# Side-chain swaps in a nanobody against a RelE/ParE family toxin

The target is a type II toxin-antitoxin system RelE/ParE family toxin from unclassified Candidatus Altiarchaeales.

Target sequence: MFTIIPGPGAKKFLKNLNKKIRERILNKIRGLSENPRPIGSIKVVGEKDTYRIRIGDYRVLYEIYYDREIILVAKIDRRDRIYG

Starting nanobody, numbered sequentially along the chain: QVQLQESGGGLVQAGGSLRLSCAASGRTDDIFMRAWFRQTPGKEREFVAAINLFLNRTLYADSVKGRLTISRGNAKNTVSLQMNVLKPDDTAVYYCAAGTYYRGRVSTYWGQGTQVTVSS

In silico complex, binder last:
């Protein structure tokens, strides 16, 4: 349904992850193709059609372009950073 | 700026096999999707197969499922289309395509095409 496009930061982050963790995150992202707003997805306040989802210690920030049926995976980061 | 070059087309008898390849050069880091389309004279290009390189997910037209397989090639920045149990109806010019994303812009690039002819 929706085409998933990786932003450069998200690509780089995933490349540096352990394969098992990377596949777990990718499986969750694949699900966005058919259900762009799954349970647990939170809208980012102040940003148009921008959402985030959590996978374990990780967060995925994504943007939905309904008119083009595109989802841009903008950023992926780890939640457990001590200072941020 | 992405350049695509197809190879591997030719003449084959019905029931035979061919393997097409498509090499990409230029700004290949921007490519998130590779695809194959085909065209017969007087008709629009029709979708054959695609692979989303980010998700490693493949998609096929119903008319080719089980017979044609898109995959990453052995060489860097290549994709292949394995074509098995070929039928005369598969006769067409086969085009590879690349979908790119750069700074908010989605673009499609095309190869020049390679002829596949399946004789009875």

All structures and binding effects here are inferred by computation, not measured.

## F54I

Binder F54, in CDR2, nestles among target I4, P6, L14, L26, I29 and V73, and this swap makes it isoleucine. The predicted verdict is a severely impaired binder.

No reliable binding pose emerges. Isoleucine is still hydrophobic, but it probably cannot fill this pocket as a flat ring does. The starting sequence remains the working design.

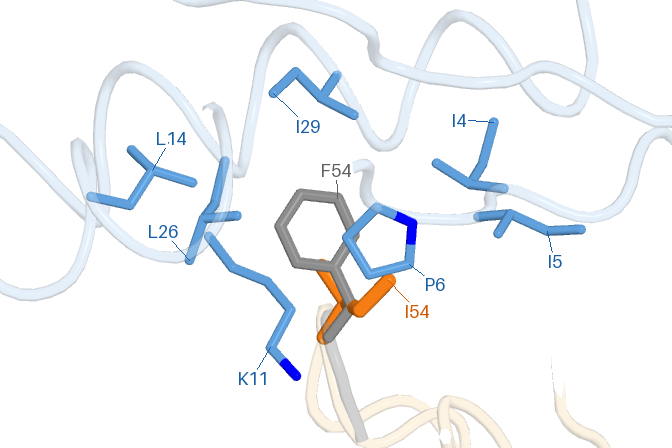
F54I overlaid on the earlier pose, with the old side chain gray, the new one orange, and target residues including I4, L14 and I29 blue. Only one of the repeated predictions is pictured each time, with dashes for its possible hydrogen bonds; a bond that most other predictions lack is treated as absent in the text.

## F54W and Y101Q

Binder F54 grows to tryptophan, while CDR3's Y101, which rests on target I5 and L72, becomes glutamine. From what the model says, the pair likely diminishes binding sharply.

The complex is uncertain. A crowded pocket, the loss of Y101's aromatic surface, or both could be responsible.

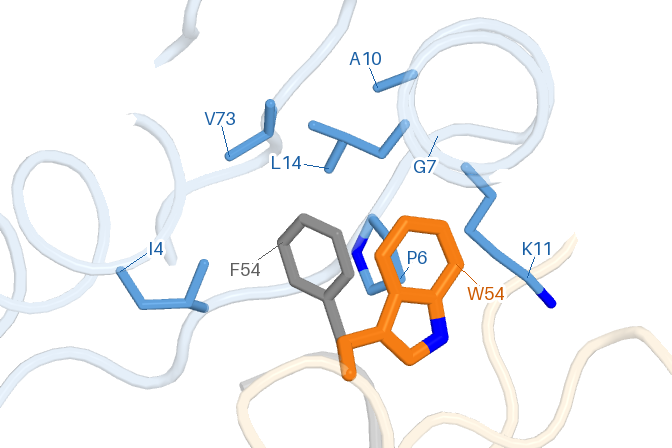
F54W overlaid on the earlier pose, near target I4, P6 and L14.

## L55V and V106I

Binder L55, in CDR2, lies against target I4 and R30 and hydrogen-bonds to R30 through its backbone. V106, in CDR3, only grazes target I5, R68 and I70. With valine at 55 and isoleucine at 106, predicted binding is stronger than the working design's.

V55 keeps leucine's contacts, and I106 settles against target I5 and I70. Binder F54 also gains target I5, while binder R57 trades a hydrogen bond to target R30's backbone for a salt bridge with E34. Isoleucine's extra carbon may improve packing, but neither swap is tested alone. Both enter the working design.

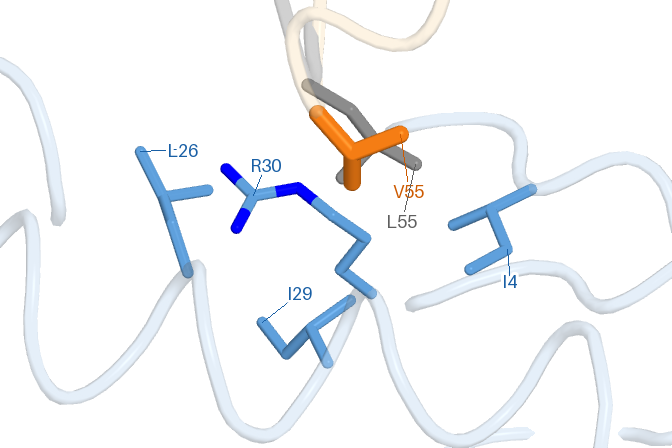
L55V beside target I4, L26, I29 and R30.

## F54V

Binder F54, now touching target I5 as well as its original pocket, shrinks to valine. The model makes this a far looser binder than the working design.

The nanobody cannot be placed with confidence. Like isoleucine, valine probably leaves too much of the pocket empty.

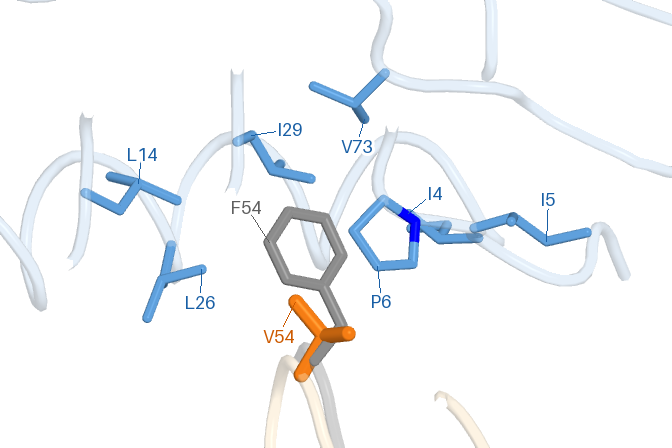
F54V overlaid on the earlier pose, among target I4, L14, I29 and V73.

## D29L and I31Y

In CDR1, binder D29 makes a backbone hydrogen bond to target K11, which binder I31 just brushes. They become leucine and tyrosine. The computed outcome for target engagement is a large loss.

There is no dependable structure to interpret. Removing a negative charge near lysine could matter, as could adding bulk to the loop.

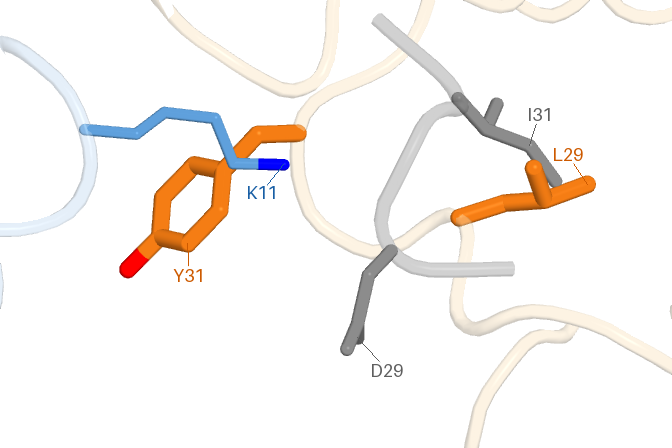
D29L and I31Y overlaid on the earlier pose, beside target K11.

## V55F

Binder V55, against target I4 and R30, becomes phenylalanine. In predicted binding, the variant is far inferior to the working design.

Its placement is unreliable. Since leucine and valine both fit here, the site probably accepts a modest aliphatic group but has trouble accommodating a rigid ring.

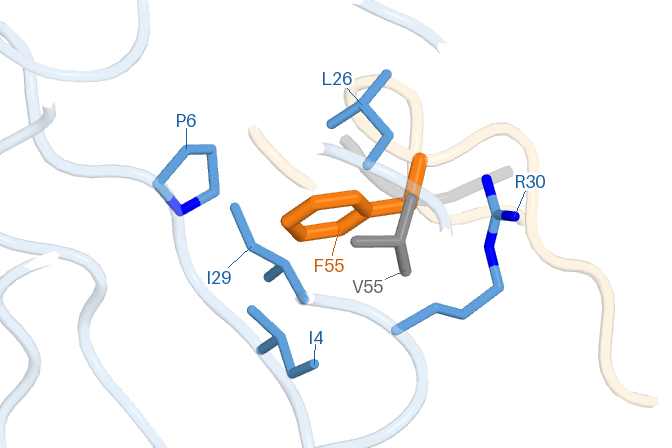
V55F near target I4, L26, I29 and R30.

## D29S and V55T

Binder D29, bonded to target K11, becomes serine, and V55, against target I4 and R30, becomes threonine. The model's verdict is a badly impaired binder.

No convincing pose results. Threonine resembles valine in shape but brings a hydroxyl to a largely nonpolar contact. That may be costly, although the lost charge at 29 could also contribute.

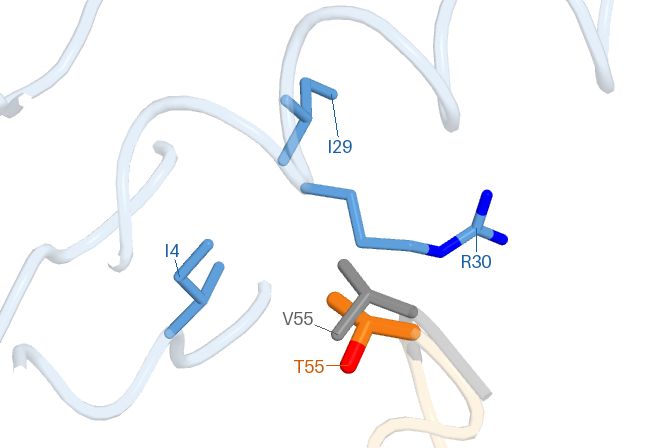
V55T beside target I4, I29 and R30.

## F54W and I106Y

Tryptophan replaces the binder's pocket residue F54, and tyrosine replaces I106, which lies on target I5 and I70. According to the model, binding likely falls steeply.

The new contacts cannot be trusted. Both swaps enlarge side chains that already meet the target, so crowding at either is plausible.

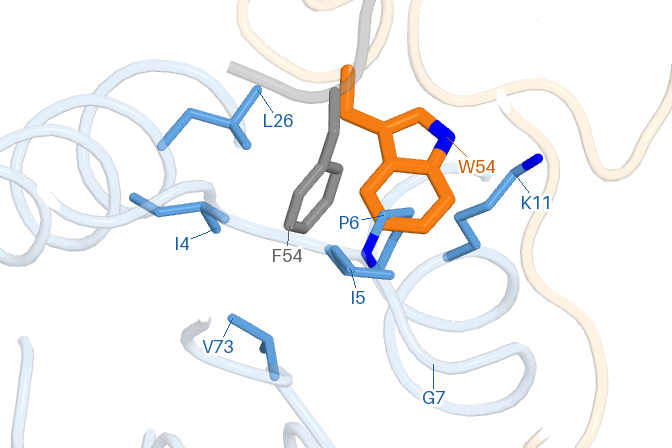
F54W overlaid on the earlier pose, near target I4, I5, P6 and V73.

## M33L

Binder M33, in CDR1, makes only glancing contact with target T3 and becomes leucine. Its computed binding is weaker than that of the working design.

L33 has no consistent contact with the target. So small a change at the interface hardly explains the loss; methionine may instead help support the binder's loops.

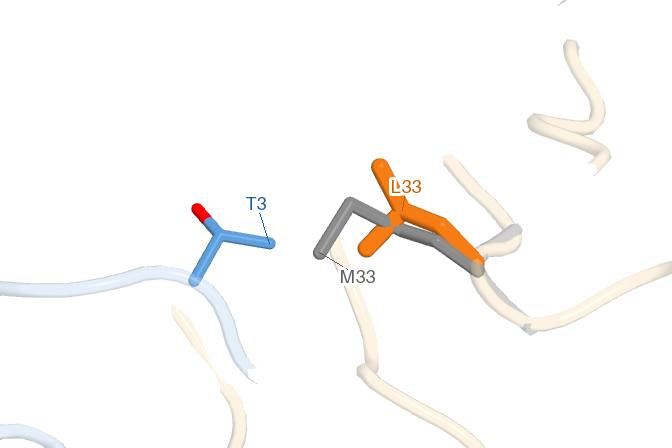
M33L beside target T3.

## F54W and R57F

Binder F54 becomes tryptophan in the pocket. R57, also in CDR2, leans on target R30 and forms a salt bridge with E34; it becomes phenylalanine. Together the swaps are predicted to give a much looser binder.

No pose is well supported. Extra aromatic bulk may fit poorly in this loop, but the two effects cannot be separated.

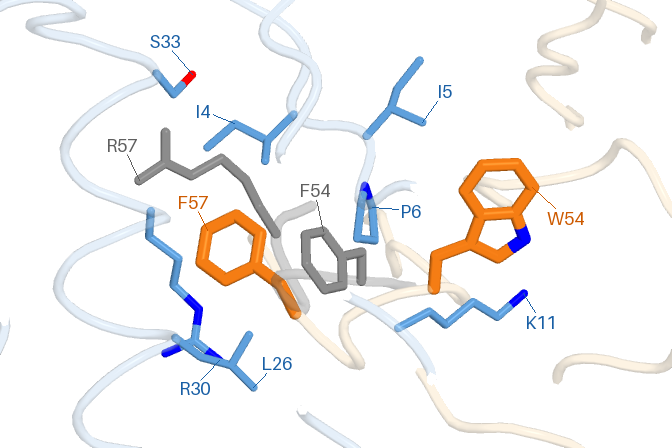
F54W and R57F near target I4, P6, R30 and S33.

## R57M

Binder R57, the partner of target R30 and E34, now changes alone to methionine. The predicted outcome for engagement is an improvement.

M57 loses the salt bridge and lies against target R30 and S33. An exposed salt bridge often contributes little, and a flexible, neutral chain may preserve packing without putting positive charge beside R30. R57M joins L55V and V106I in the working design.

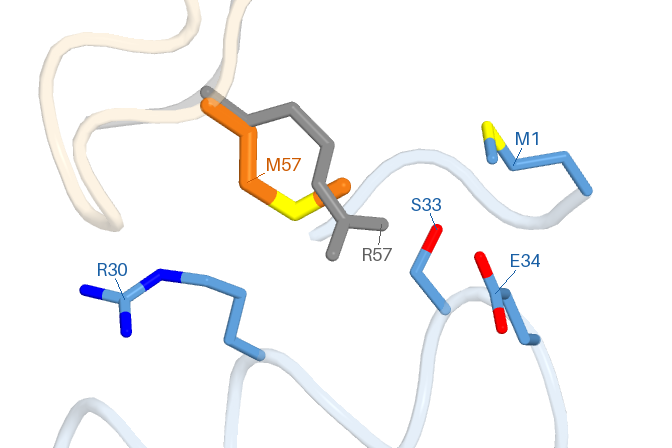
R57M with target M1, R30, S33 and E34.

## F32L and Y101I

Binder F32, in CDR1, covers target I5 and P6, while Y101 covers target I5 and L72. They become leucine and isoleucine. The variant's expected binding is far inferior to the working design's.

The model finds no secure arrangement. This target strand may need the broad face of one or both rings.

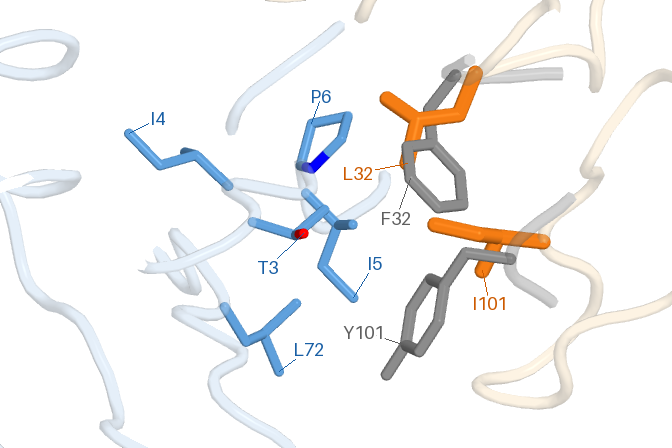
F32L and Y101I near target I5, P6 and L72.

## N56D

Binder N56, in CDR2, skims target R30 and becomes aspartate. The computed verdict is a roughly equivalent binder.

D56 also only skims R30, so the new charge apparently finds no useful salt bridge. The working design keeps N56.

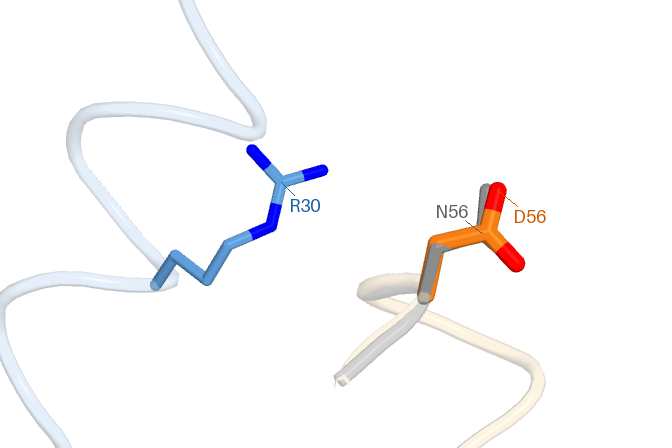
N56D beside target R30.

## F54W

Binder F54, touching target I4, I5, P6, L14, L26, I29 and V73, becomes tryptophan with no accompanying swap. The model suggests that this diminishes binding.

W54 stays in the pocket, gaining target A10 but losing L26. The larger ring probably sits differently and matches the pocket less well, so F54 stays.

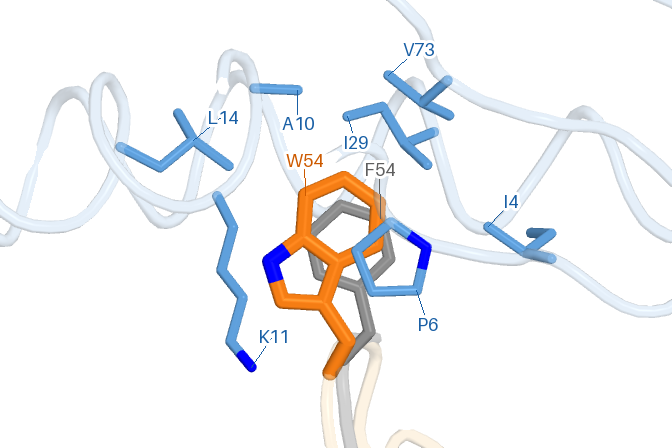
F54W among target I4, P6, A10, L14 and I29.

## D29Y and N56H

Binder D29, with its backbone bond to target K11, becomes tyrosine, and N56, at the edge of target R30, becomes histidine. Predicted binding is about on par with the working design's.

Y29 keeps the bond and adds packing against K11, while H56 grazes target E23, L26 and R30. Binder V55 gains target I29, but F54 loses target L26. The gains and losses may cancel, and neither swap is kept.

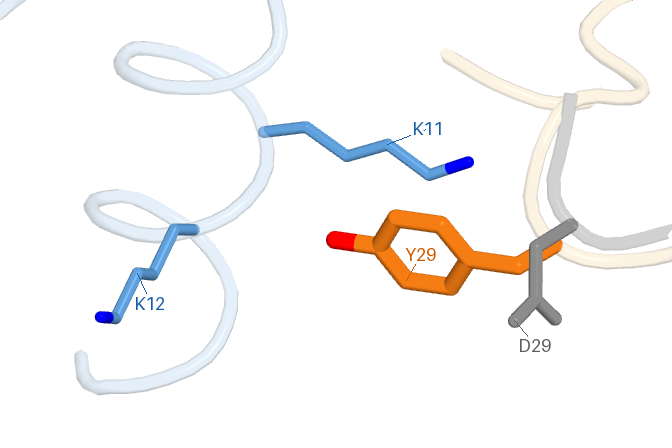
D29Y beside target K11 and K12.

## N56D and T58P

Binder N56, lightly touching target R30, becomes aspartate, and CDR2's T58, which has no lasting target contact, becomes proline. The modelled binder is neither appreciably tighter nor looser.

D56 still only brushes R30, and P58 stays off the target. Both positions seem peripheral, and the working design is unchanged.

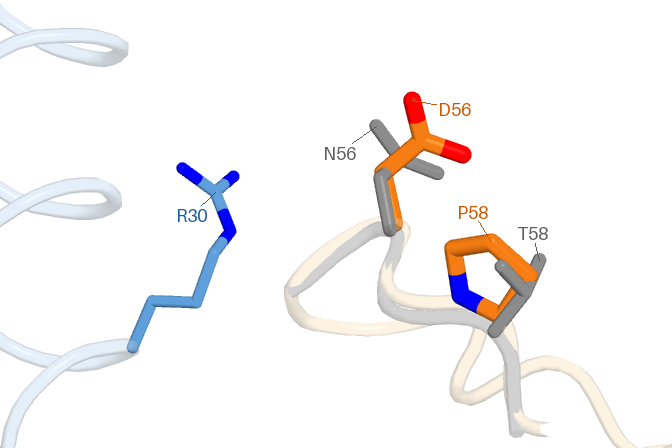
N56D and T58P with target R30.

## F54W and M57L

Binder F54 becomes tryptophan in the pocket, and M57, against target R30 and S33, becomes leucine. The predicted outcome for engagement is a heavy loss.

No credible pose remains. F54W alone costs less on the same working design, which suggests that branched leucine adds a penalty, at least alongside tryptophan.

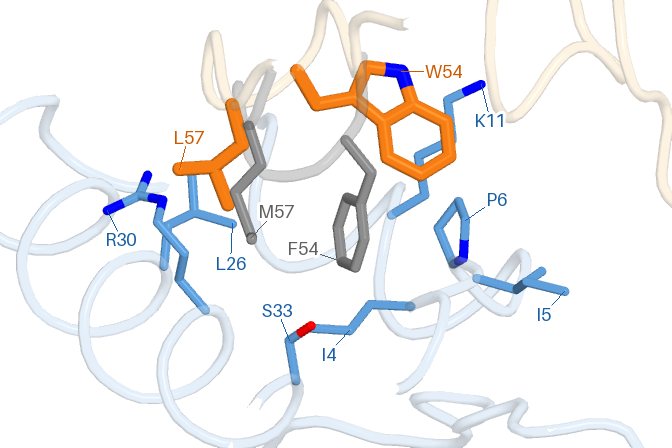
F54W and M57L overlaid on the earlier pose, near target I4, P6, R30 and S33.

## The resulting design

The best design overall carries L55V, R57M and V106I: QVQLQESGGGLVQAGGSLRLSCAASGRTDDIFMRAWFRQTPGKEREFVAAINLFVNMTLYADSVKGRLTISRGNAKNTVSLQMNVLKPDDTAVYYCAAGTYYRGRISTYWGQGTQVTVSS

Its predicted binding is far better than the starting nanobody's, and its interface is modelled with confidence.

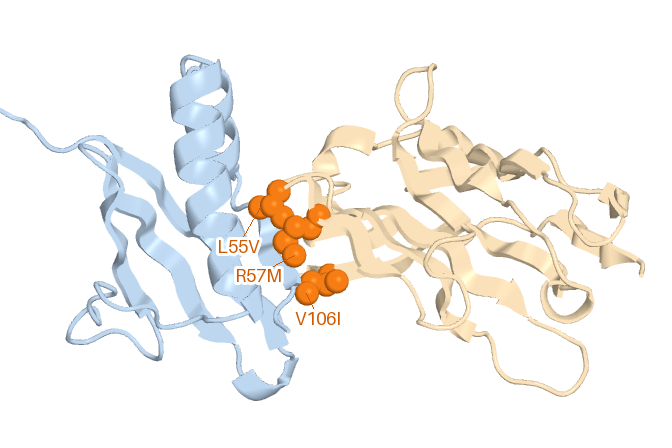
The whole complex, with the target pale blue, the binder pale orange, and the side chains changed by L55V, R57M and V106I as orange spheres.

## What this target wants from a binder

The predictions favor a closely fitted hydrophobic interface centered on binder F54, in the pocket between the target's strands and helices. Isoleucine and valine there are very costly, and even tryptophan falls short. Nearby, they favor a compact aliphatic residue at 55, against target I4 and R30, and flexible, neutral methionine at 57, against target R30 and S33.

Binder F32, Y101 and I106 gather around target I5. The favored combination is aromatic at 32 and 101 and aliphatic at 106, though that evidence comes only from paired swaps. Binder N52 hydrogen-bonds to the backbone of target I4, and position 29 makes a backbone bond to target K11 as either aspartate or tyrosine. Methionine is preferred to leucine at binder 33, while 56 and 58 tolerate the swaps tried.

The predictions argue against resizing F54 or putting phenylalanine at 55 and, less certainly, against making 55 polar or stripping the rings from 32 and 101.